Student: I'd like to understand how a small helical protein can be improved against one target, a DNA ligase (ATP) from Paenibacillus, possibly just one domain of it. Here are the two chains we begin with.
Target sequence: MKIKNFKTIDAIILGYRTEPQFGLVLGLHFKTVRYKPVGIVEFGFRVDDKRAFLEIAKQIQTRIDKKTYWIEPMLCCQIQYLERTDQHQLRTTIFKGFLFDKDPENCYWTY
Starting binder, 68 residues: MSESPEERRRRRRRELIRKLLRFLRRNRGATFEEFRRAFEELVEELGADEEYIDAFRPFFRAIRRRLQ

In silico complex, binder last:
């Protein structure tokens, strides 16, 4: 069995969902669009990661839209992914950890 | 236009989160002890919210795993 080559990117956490399972809505900056949603990560979390995030996230929620809890974009995370789509979405994403020291202003869609 | 007590608590909690994350961004390489001291100073500055201090426990564990 051959190990797949995952790529890594630093993304902004724009929001979260709790149903049907826990997931983070990921954002990146493009040349002309800031904080653009680029996918959802649903795997790779530790139990403590989910708990820690939810306690903070509910204090910085801005609105709820179609089961997405949007938050102030203050926190970043490291994401592994297998591929990018032509619609600028990240596929086969895996959460690798929070980046507490990453500035959300510095999370760009780069190749 | 007066702020309700509930609104004030939420505002203070958001400000604490912003300042803690800013501290970590500005102080890369900070130890957990340095982080904890900064947290205590911010809580004192912003006014204690005993209920919210306990809510930070899982967050502290996540940060501790990332700091030396």
């Amino acid at each position: 069995m051959k190990i797949k080559n995952f790529k890594t990117i630093d993304a902004i956490i724009l929001g979260y969902r709790t149903e049907p399972q826990f997931g983070l809505v990921l954002g990146l900056h493009f040349k002309t669009v800031r904080y653009k949603p680029v996918g959802i990560v649903e795997f790779g979390f530790r139990v403590d990661d989910k708990r820690a995030f939810l306690e903070i996230a509910k204090q910085i929620q801005t609105r709820i839209d179609k089961k997405t809890y949007w938050i102030e974009p203050m926190l970043c995370c490291q994401i592994q992914y297998l591929e990018r789509t032509d619609q600028h979405q990240l596929r086969t994403t895996i959460f690798k950890g929070f980046l507490f020291d990453k500035d959300p202003e510095n999370c760009y869609w780069t190749y | 236009m007066s702020e309700s007590p509930e609104e004030r608590r939420r505002r203070r909690r958001r400000e604490l989160i912003r300042k803690l994350l800013r501290f970590l961004r500005r102080n890369r390489g900070a130890t957990f002890e340095e982080f904890r001291r900064a947290f205590e100073e911010l809580v004192e500055e912003l006014g204690a919210d005993e209920e919210y201090i306990d809510a930070f426990r899982p967050f502290f564990r996540a940060i501790r795993r990332r700091l030396q």
How does the starting design sit on the ligase?

Tutor: It uses two of its helices, helix 1 and helix 3, and the predicted interface has two characters. The first is greasy. Binder Ile17 and Phe56 pack on target Ile56, Leu21 reaches target Met74 and Phe100, and Leu24, Phe59, Ala62 and Ile63 gather around Phe100. The second is charged. Binder Arg18 pairs with target Glu72, Arg28 with Asp101, and Arg65 with Asp48 and Asp49, although Arg65 also lies near the like-charged Arg46. Arg13 and Arg14 lie along target Gln59, Pro58 packs on Arg51 and Ala52, and Arg66 hydrogen-bonds to the backbone of Phe98 while packing on Phe100. Everything we discuss, structures and outcomes alike, is what a structure prediction model expects, not something measured, and real binding may differ.

Student: Let's start on helix 2, then. Should the p.Arg37Ala variant bind the target worse than the current lead, which for now is the starting design?

Tutor: No, it is predicted to bind about as well, so the starting design stays the lead. Arg37 has no steady contact with the ligase, and neither does Ala37. Losing a charge that never meets the target would be expected to matter little.

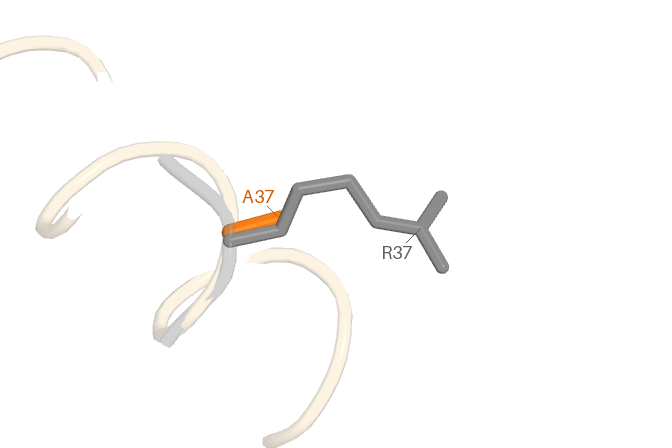
Close-up of p.Arg37Ala, old side chain gray and new one orange, with no target residue close enough to be drawn in blue. Throughout, dashed lines are the polar contacts of just the one model drawn; the text counts only contacts that most of the models share.

Student: Now helix 1. What does p.Ile17Ala do to the binder's affinity for the target?

Tutor: Nothing meaningful, by prediction; affinity holds steady and the lead is unchanged. Ile17 packs on target Ile56 and Gln59, while the smaller Ala17 keeps only Gln59. Around it, Leu21 picks up Ile56, Arg22 packs on Met74, and the Arg14 side chain hydrogen-bonds to the backbone of Gln61, though Pro58 loses Ala52. Those neighbors may make up for the missing bulk.

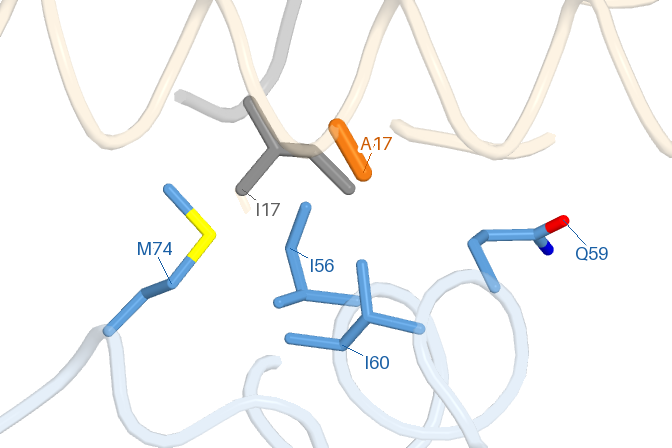
Close-up of p.Ile17Ala with target residues Ile56, Gln59, Ile60 and Met74.

Student: The next round changes four residues at once: p.Arg14Ile + p.Leu21Ile + p.Leu24Ala + p.Phe56Arg. Does it bind better or worse than the current lead?

Tutor: Much worse, according to the model, so the lead stays put. Before the change, Arg14 packs on target Gln59 and Ile60, Leu21 on Met74 and Phe100, Leu24 on Phe100, and Phe56 on Ile56. Afterwards the model can't settle on a bound arrangement, so there are no new contacts to trust. Putting a charged Arg56 against greasy Ile56 looks unfavorable, but four substitutions came together and none can be singled out.

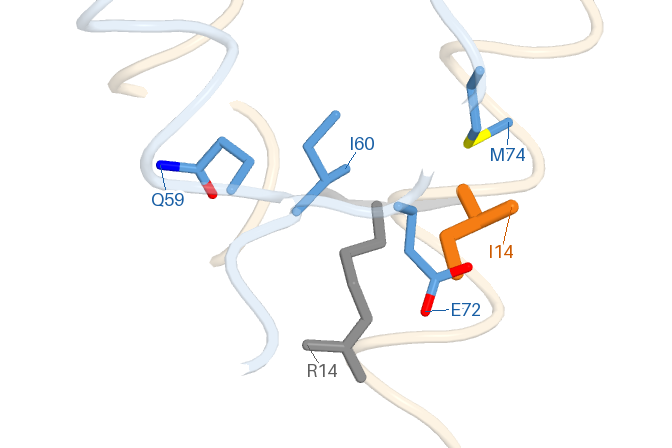
Close-up of p.Arg14Ile, one of the four substitutions, with target residues Gln59, Ile60, Glu72 and Met74.

Student: Would you keep the p.Ala62Leu variant on helix 3, or drop it?

Tutor: Either way; predicted binding doesn't shift, and the starting design remains the lead. Ala62 packs on Phe100 alone. Leu62 is larger and also touches Asp49 and Ala52, while Arg14 gains a hydrogen bond to the backbone of Gln59. The extra contact brings no predicted benefit, perhaps because part of it sets a greasy side chain against a charged aspartate.

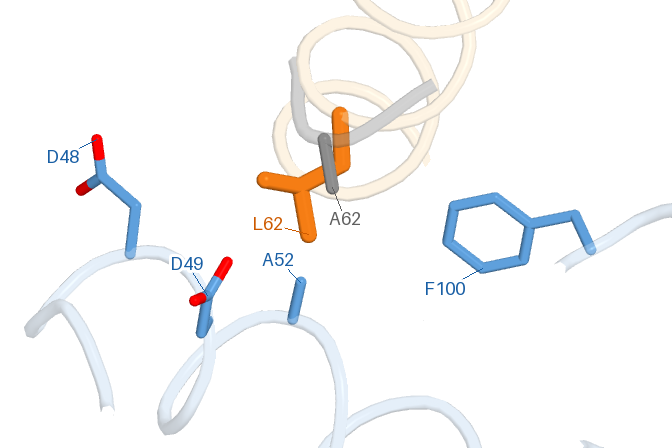
Close-up of p.Ala62Leu with target residues Asp48, Asp49, Ala52 and Phe100.

Student: Suppose p.Arg65Thr were present, near the end of helix 3. Would this become a poorer binder of the target?

Tutor: Yes, a poorer one, by prediction, so it isn't carried forward. Arg65 forms salt bridges with target Asp48 and Asp49, and it tolerates Arg46 close by. Thr65 has no steady contact at all. The likely reason is charge: threonine has none to offer two aspartates.

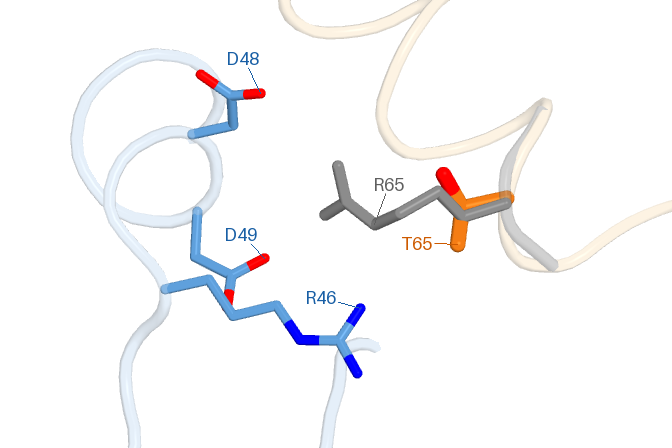
Close-up of p.Arg65Thr with target residues Arg46, Asp48 and Asp49.

Student: Still on helix 3, should p.Phe59Gln make the design bind worse than the current lead?

Tutor: Yes, far worse, the model expects, and the lead doesn't change. Phe59 packs on target Ile56 and Phe100, in the middle of the greasy patch. With Gln59 in the binder, no dependable bound pose emerges, so its contacts can't be read. A polar side chain is probably a poor replacement for an aromatic one between two hydrophobic residues.

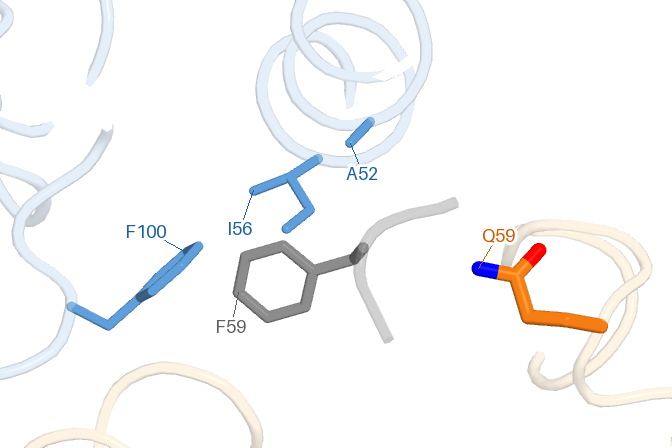
Close-up of p.Phe59Gln, the variant laid onto the earlier design's pose, with target residues Ala52, Ile56 and Phe100.

Student: Another group of four: p.Leu21Met + p.Arg28Met + p.Pro58Trp + p.Phe59Val. What does it do to affinity?

Tutor: It lowers it a great deal, by prediction, and the starting design is still the lead. The original residues cover a lot of ground: Leu21 on Met74 and Phe100, Arg28 in a salt bridge with Asp101, Pro58 on Arg51 and Ala52, and Phe59 on Ile56 and Phe100. The new set gives no reliable placement on the ligase. Methionine can't replace the charge of Arg28, which may contribute, but the round can't separate the four effects.

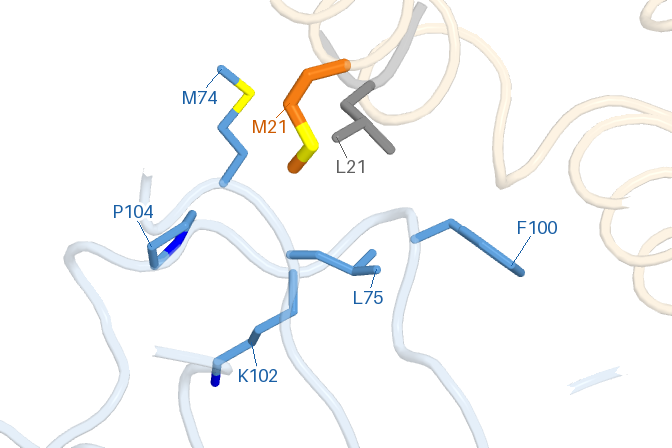
Close-up of p.Leu21Met, one of the four substitutions, laid onto the earlier design's pose, with target residues Met74, Leu75, Phe100, Lys102 and Pro104.

Student: Back to position 65, this time with an aromatic residue. If I were choosing what to order, would p.Arg65Tyr be better or worse than the current lead?

Tutor: Worse; predicted binding drops, and the lead stands. The salt bridges to Asp48 and Asp49 disappear, and Tyr65 only grazes Arg46. Ile17 gains Ile60 on the other helix, which evidently isn't enough. As with threonine, the missing positive charge is the simplest explanation, and here added size doesn't replace it.

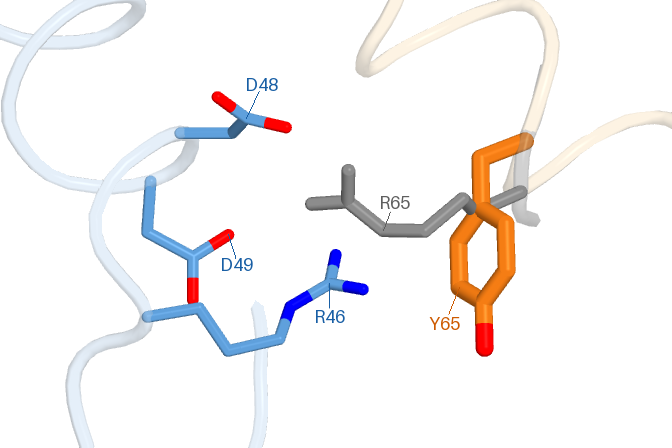
Close-up of p.Arg65Tyr with target residues Arg46, Asp48 and Asp49.

Student: And a gentler change at position 59, p.Phe59Tyr: keep it or drop it?

Tutor: Drop it; binding is predicted to suffer, though less severely than with glutamine there. Tyr59 still packs on Ile56 and Phe100. There are even gains: Ile17 reaches Met74, Leu21 reaches Leu75, and Arg28 hydrogen-bonds to the backbone of Asp101. The contact list therefore doesn't account for the loss. One possibility is that tyrosine's hydroxyl is unwelcome in such a greasy place.

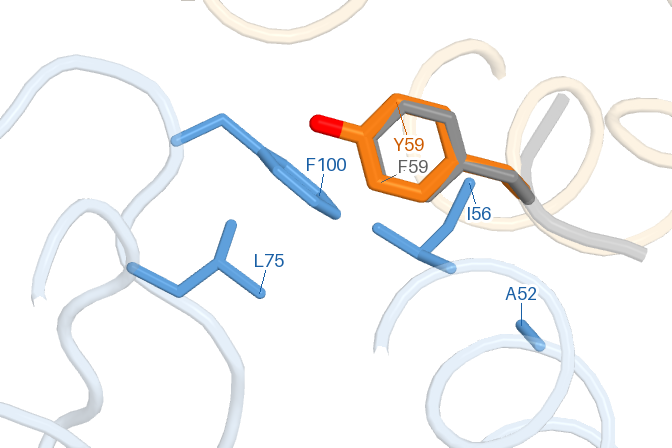
Close-up of p.Phe59Tyr with target residues Ala52, Ile56, Leu75 and Phe100.

Student: Suppose p.Arg18Ala were present on helix 1. Would the binder become a poorer one?

Tutor: No, a better one, by prediction, and it becomes the current lead. That is surprising, because Arg18 makes a salt bridge with target Glu72 and packs on Met74, while Ala18 keeps only Met74. Arg10 newly packs on Gln59, but this small gain hardly explains the improvement. The safest reading is that this particular salt bridge is dispensable.

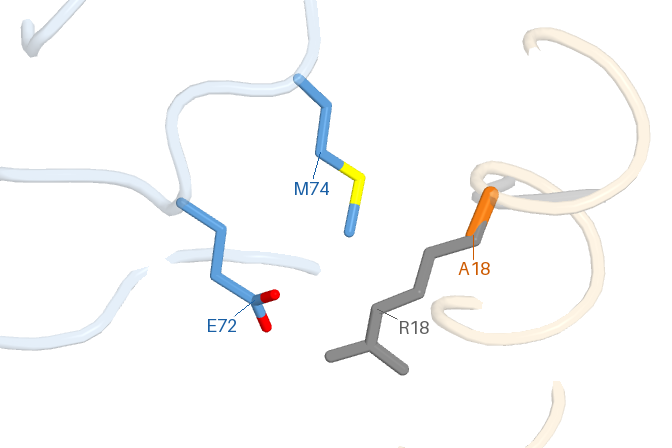
Close-up of p.Arg18Ala with target residues Glu72 and Met74.

Student: So Ala18 is now in the background. On top of it, should p.Arg13Lys + p.Leu24Ile + p.Phe56Leu + p.Arg65Phe bind worse than the current lead?

Tutor: Yes, far worse, the model predicts, so the Ala18 design remains the lead. In that design Arg13 packs on Gln59, Leu24 on Phe100 and Asp101, Phe56 on Ile56, and Arg65 pairs with Asp49. With all four replaced, the model finds no bound arrangement it can stand behind. Removing the charge at 65 has looked harmful by itself, so it may well contribute, but the shares of the other three are unknown.

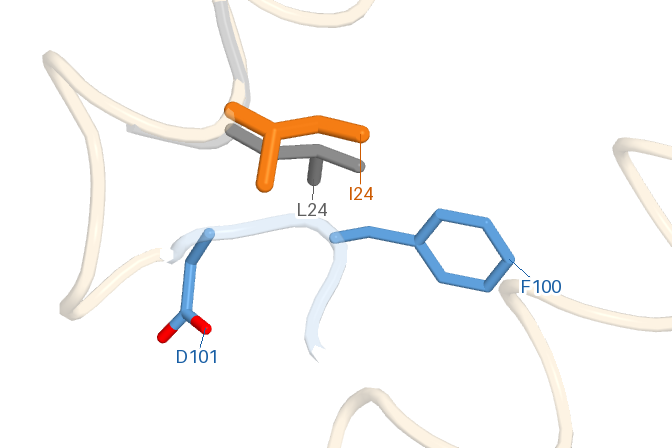
Close-up of p.Leu24Ile, one of the four substitutions, with target residues Phe100 and Asp101.

Student: What does p.Arg66Leu, late in helix 3, do to affinity?

Tutor: It lowers it sharply, by prediction, and the lead is unchanged. Locally this looks odd: Arg66 packs on Phe100, and Leu66 packs on both Phe98 and Phe100. Elsewhere the picture is mixed. Arg10 lets go of Gln59 and the backbone of Lys58, and Leu21 loses Phe100, while Ile17, Leu21 and Arg25 pick up Ile60, Leu75 and Pro104. These contacts don't explain so large a fall.

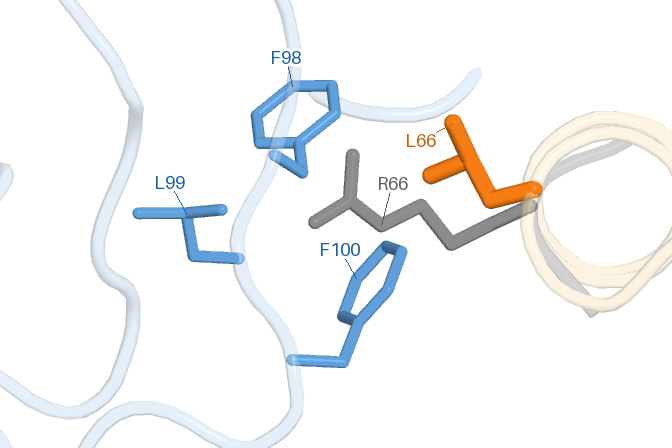
Close-up of p.Arg66Leu with target residues Phe98, Leu99 and Phe100.

Student: Next, the loop after helix 1. Is p.Arg28Lys better or worse than the current lead?

Tutor: Neither; it is predicted to be about the same, and the lead stays as it is. Arg28 packs on Asp101 and forms a salt bridge with it. The Lys28 side chain instead hydrogen-bonds to the Asp101 backbone, and Arg10 loses its bond to the Lys58 backbone. Both residues are positively charged, which probably suits a spot beside an aspartate.

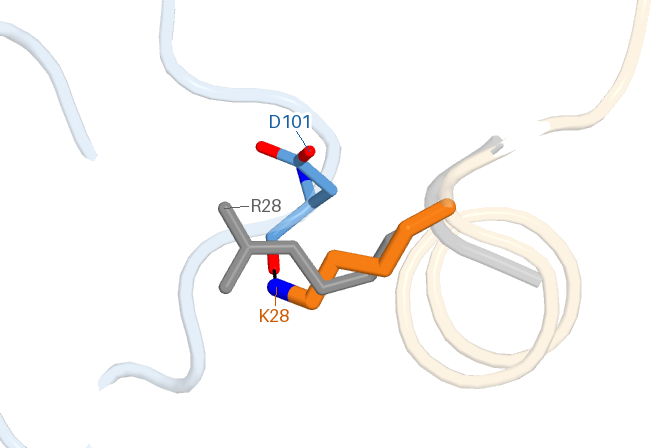
Close-up of p.Arg28Lys with target residue Asp101.

Student: Would you keep or drop p.Arg13Gly + p.Ile17Val + p.Ile63Ala + p.Arg66Lys?

Tutor: Drop it; binding is predicted to be worse, and the Ala18 design is still the lead. Gly13 hardly meets Gln59 and Ile60, where Arg13 had packed on Gln59. Val17 trades Gln59 for Ile60 and Met74 while keeping Ile56. Ala63 still packs on Phe100, but Lys66 has no steady contact where Arg66 had Phe100. Arg10 and Ala18 lose contacts, while Leu21 and Leu67 gain Leu75 and Gln78. Weaker cover at 13 and 66 may be to blame, but the round doesn't isolate either.

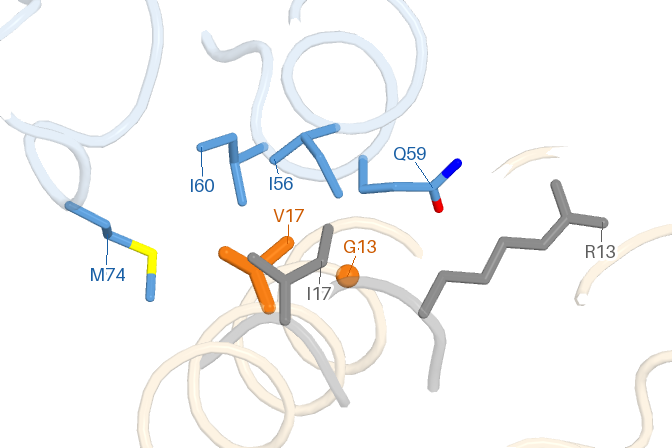
Close-up of p.Ile17Val + p.Arg13Gly, two of the four substitutions, with target residues Ile56, Gln59, Ile60 and Met74.

Student: Position 66 again, now with p.Arg66Phe. Would that make a poorer binder?

Tutor: No, a better one, the model predicts, so Phe66 joins Ala18 in the current lead. Arg66 packs on Phe100 alone, whereas Phe66 packs on Leu99, Phe100 and Asp101. An aromatic side chain plausibly suits the neighborhood of Phe100. Simply being greasy isn't enough, since Leu66 is predicted to do badly.

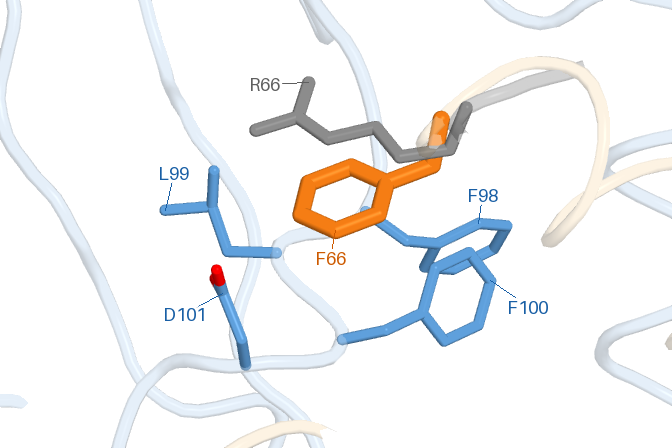
Close-up of p.Arg66Phe with target residues Phe98, Leu99, Phe100 and Asp101.

Student: With Ala18 and Phe66 in place, should p.Arg13Asn + p.Ile17Leu + p.Ala55Val + p.Ala62Val bind worse than the current lead?

Tutor: No, it is predicted to bind better, and all four go forward. Asn13 keeps its packing on Gln59 and adds a hydrogen bond to it. Leu17 stays on Ile56 and exchanges Gln59 for Ile60 and Met74. Val55 packs on Gln59, where Ala55 had only brushed Glu55, and Val62 reaches Asp48 and Phe98 as well as Phe100. Leu21 also gains Leu75, though Arg14, Ala18 and Leu24 each give up a contact. Fuller hydrophobic cover is a reasonable guess at the cause, but the credit belongs to the set.

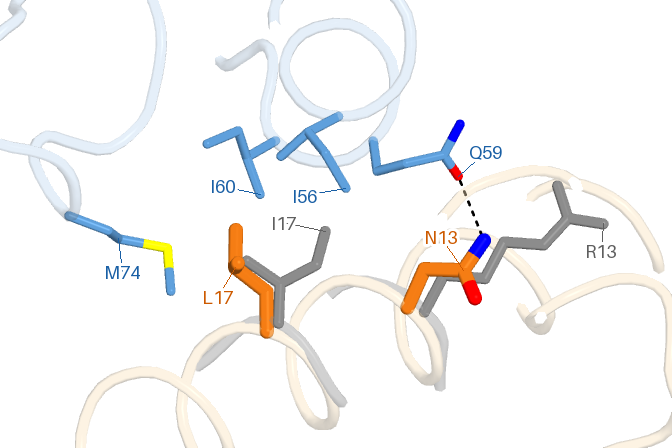
Close-up of p.Ile17Leu + p.Arg13Asn, two of the four substitutions, with target residues Ile56, Gln59, Ile60 and Met74.

Student: What does p.Leu21Tyr do to affinity in this new background?

Tutor: It lowers it greatly, by prediction, so the lead holds. Tyr21 still packs on Met74, Leu75 and Phe100, exactly as Leu21 does, and the only listed loss is Arg14's packing on Met74. The contacts don't explain the size of the drop. Tyrosine's extra bulk and polar hydroxyl may fit poorly among these greasy residues.

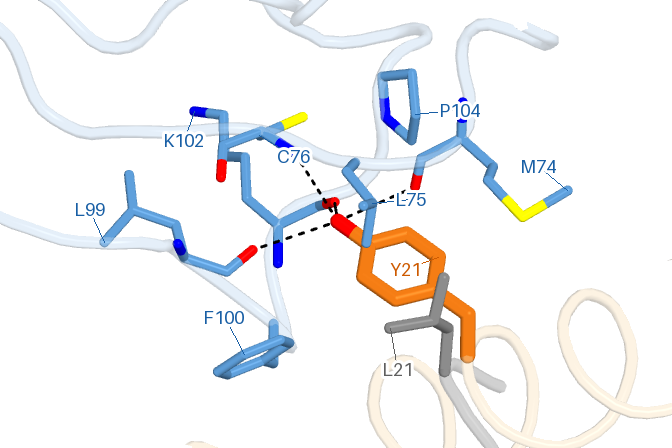
Close-up of p.Leu21Tyr with target residues Met74, Leu75, Cys76, Leu99, Phe100, Lys102 and Pro104.

Student: And p.Asn13Gln + p.Arg14Gln + p.Arg25Tyr + p.Pro58Gly: better or worse than the current lead?

Tutor: Far worse, by prediction, and the lead is unchanged. In the lead, Asn13 hydrogen-bonds to Gln59, Arg14 pairs with Glu72 and packs on Ile60 and Met74, Arg25 packs on Asp101 and Asp103, and Pro58 packs on Ala52. Once all four change, no trustworthy pose remains. Two positive charges facing an acidic surface are lost, which could hurt, but the blame can't be divided.

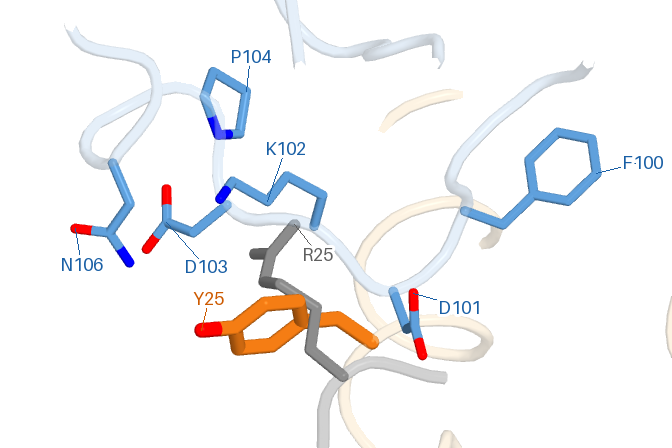
Close-up of p.Arg25Tyr, one of the four substitutions, laid onto the earlier design's pose, with target residues Phe100, Asp101, Lys102, Asp103, Pro104 and Asn106.

Student: Which design is the best overall, then?

Tutor: The one carrying p.Arg13Asn + p.Ile17Leu + p.Arg18Ala + p.Ala55Val + p.Ala62Val + p.Arg66Phe. It is predicted to bind far better than the starting design, with a confidently modelled interface.
Final binder: MSESPEERRRRRNRELLAKLLRFLRRNRGATFEEFRRAFEELVEELGADEEYIDVFRPFFRVIRRFLQ

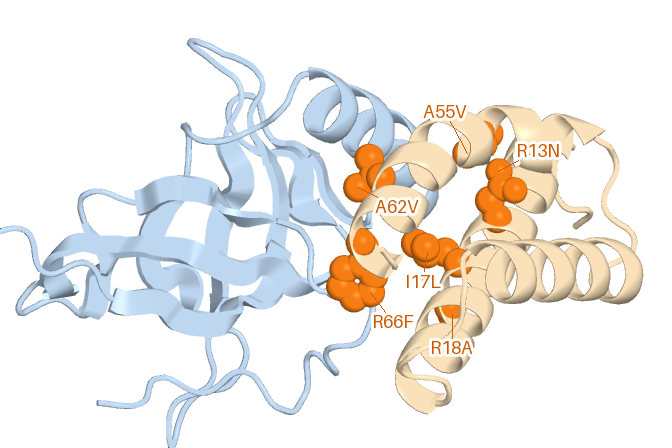
The whole final complex, target pale blue and binder pale orange, with the side chains that differ from the start as orange spheres.

Student: What does this target want from a binder?

Tutor: The predictions favor a greasy center with positive charge placed selectively around it. At the center, target Ile56, Met74, Leu75 and Phe100 meet binder Leu17, Leu21, Leu24, Phe56, Phe59 and Ile63. Position 59 has the clearest demand: phenylalanine is favored, tyrosine is worse, and glutamine is much worse. At 21, leucine is favored over tyrosine. Positions 24 and 56 were changed only within losing groups, so keeping Leu24 and Phe56 is prudent rather than proven. Position 17 is more forgiving, since alanine costs nothing noticeable and leucine belongs to a group that helps.

At 66, phenylalanine is favored beside Leu99 and Phe100. Leucine there is much worse than arginine, so aromatic character seems to matter more than greasiness alone. Position 62 accepts leucine without change, and Val62 came in with the helpful group, as did Val55 and Asn13 near Gln59; their separate worth is unknown.

For charge, Arg65 is the one to protect, because both threonine and tyrosine lose its pairing with Asp48 and Asp49 and are predicted to bind worse. At 28, beside Asp101, arginine and lysine serve equally well. Yet a salt bridge isn't valuable automatically: giving up Arg18's link to Glu72 is predicted to help. Arg14 and Arg25 also face acidic residues and are sensible to keep, though they were never tested alone.

So the predictions advise against polar groups in the greasy center, against removing the charge at 65, and against judging a substitution by its contacts alone, since Tyr21, Tyr59 and Leu66 all keep good contacts and are still expected to bind worse.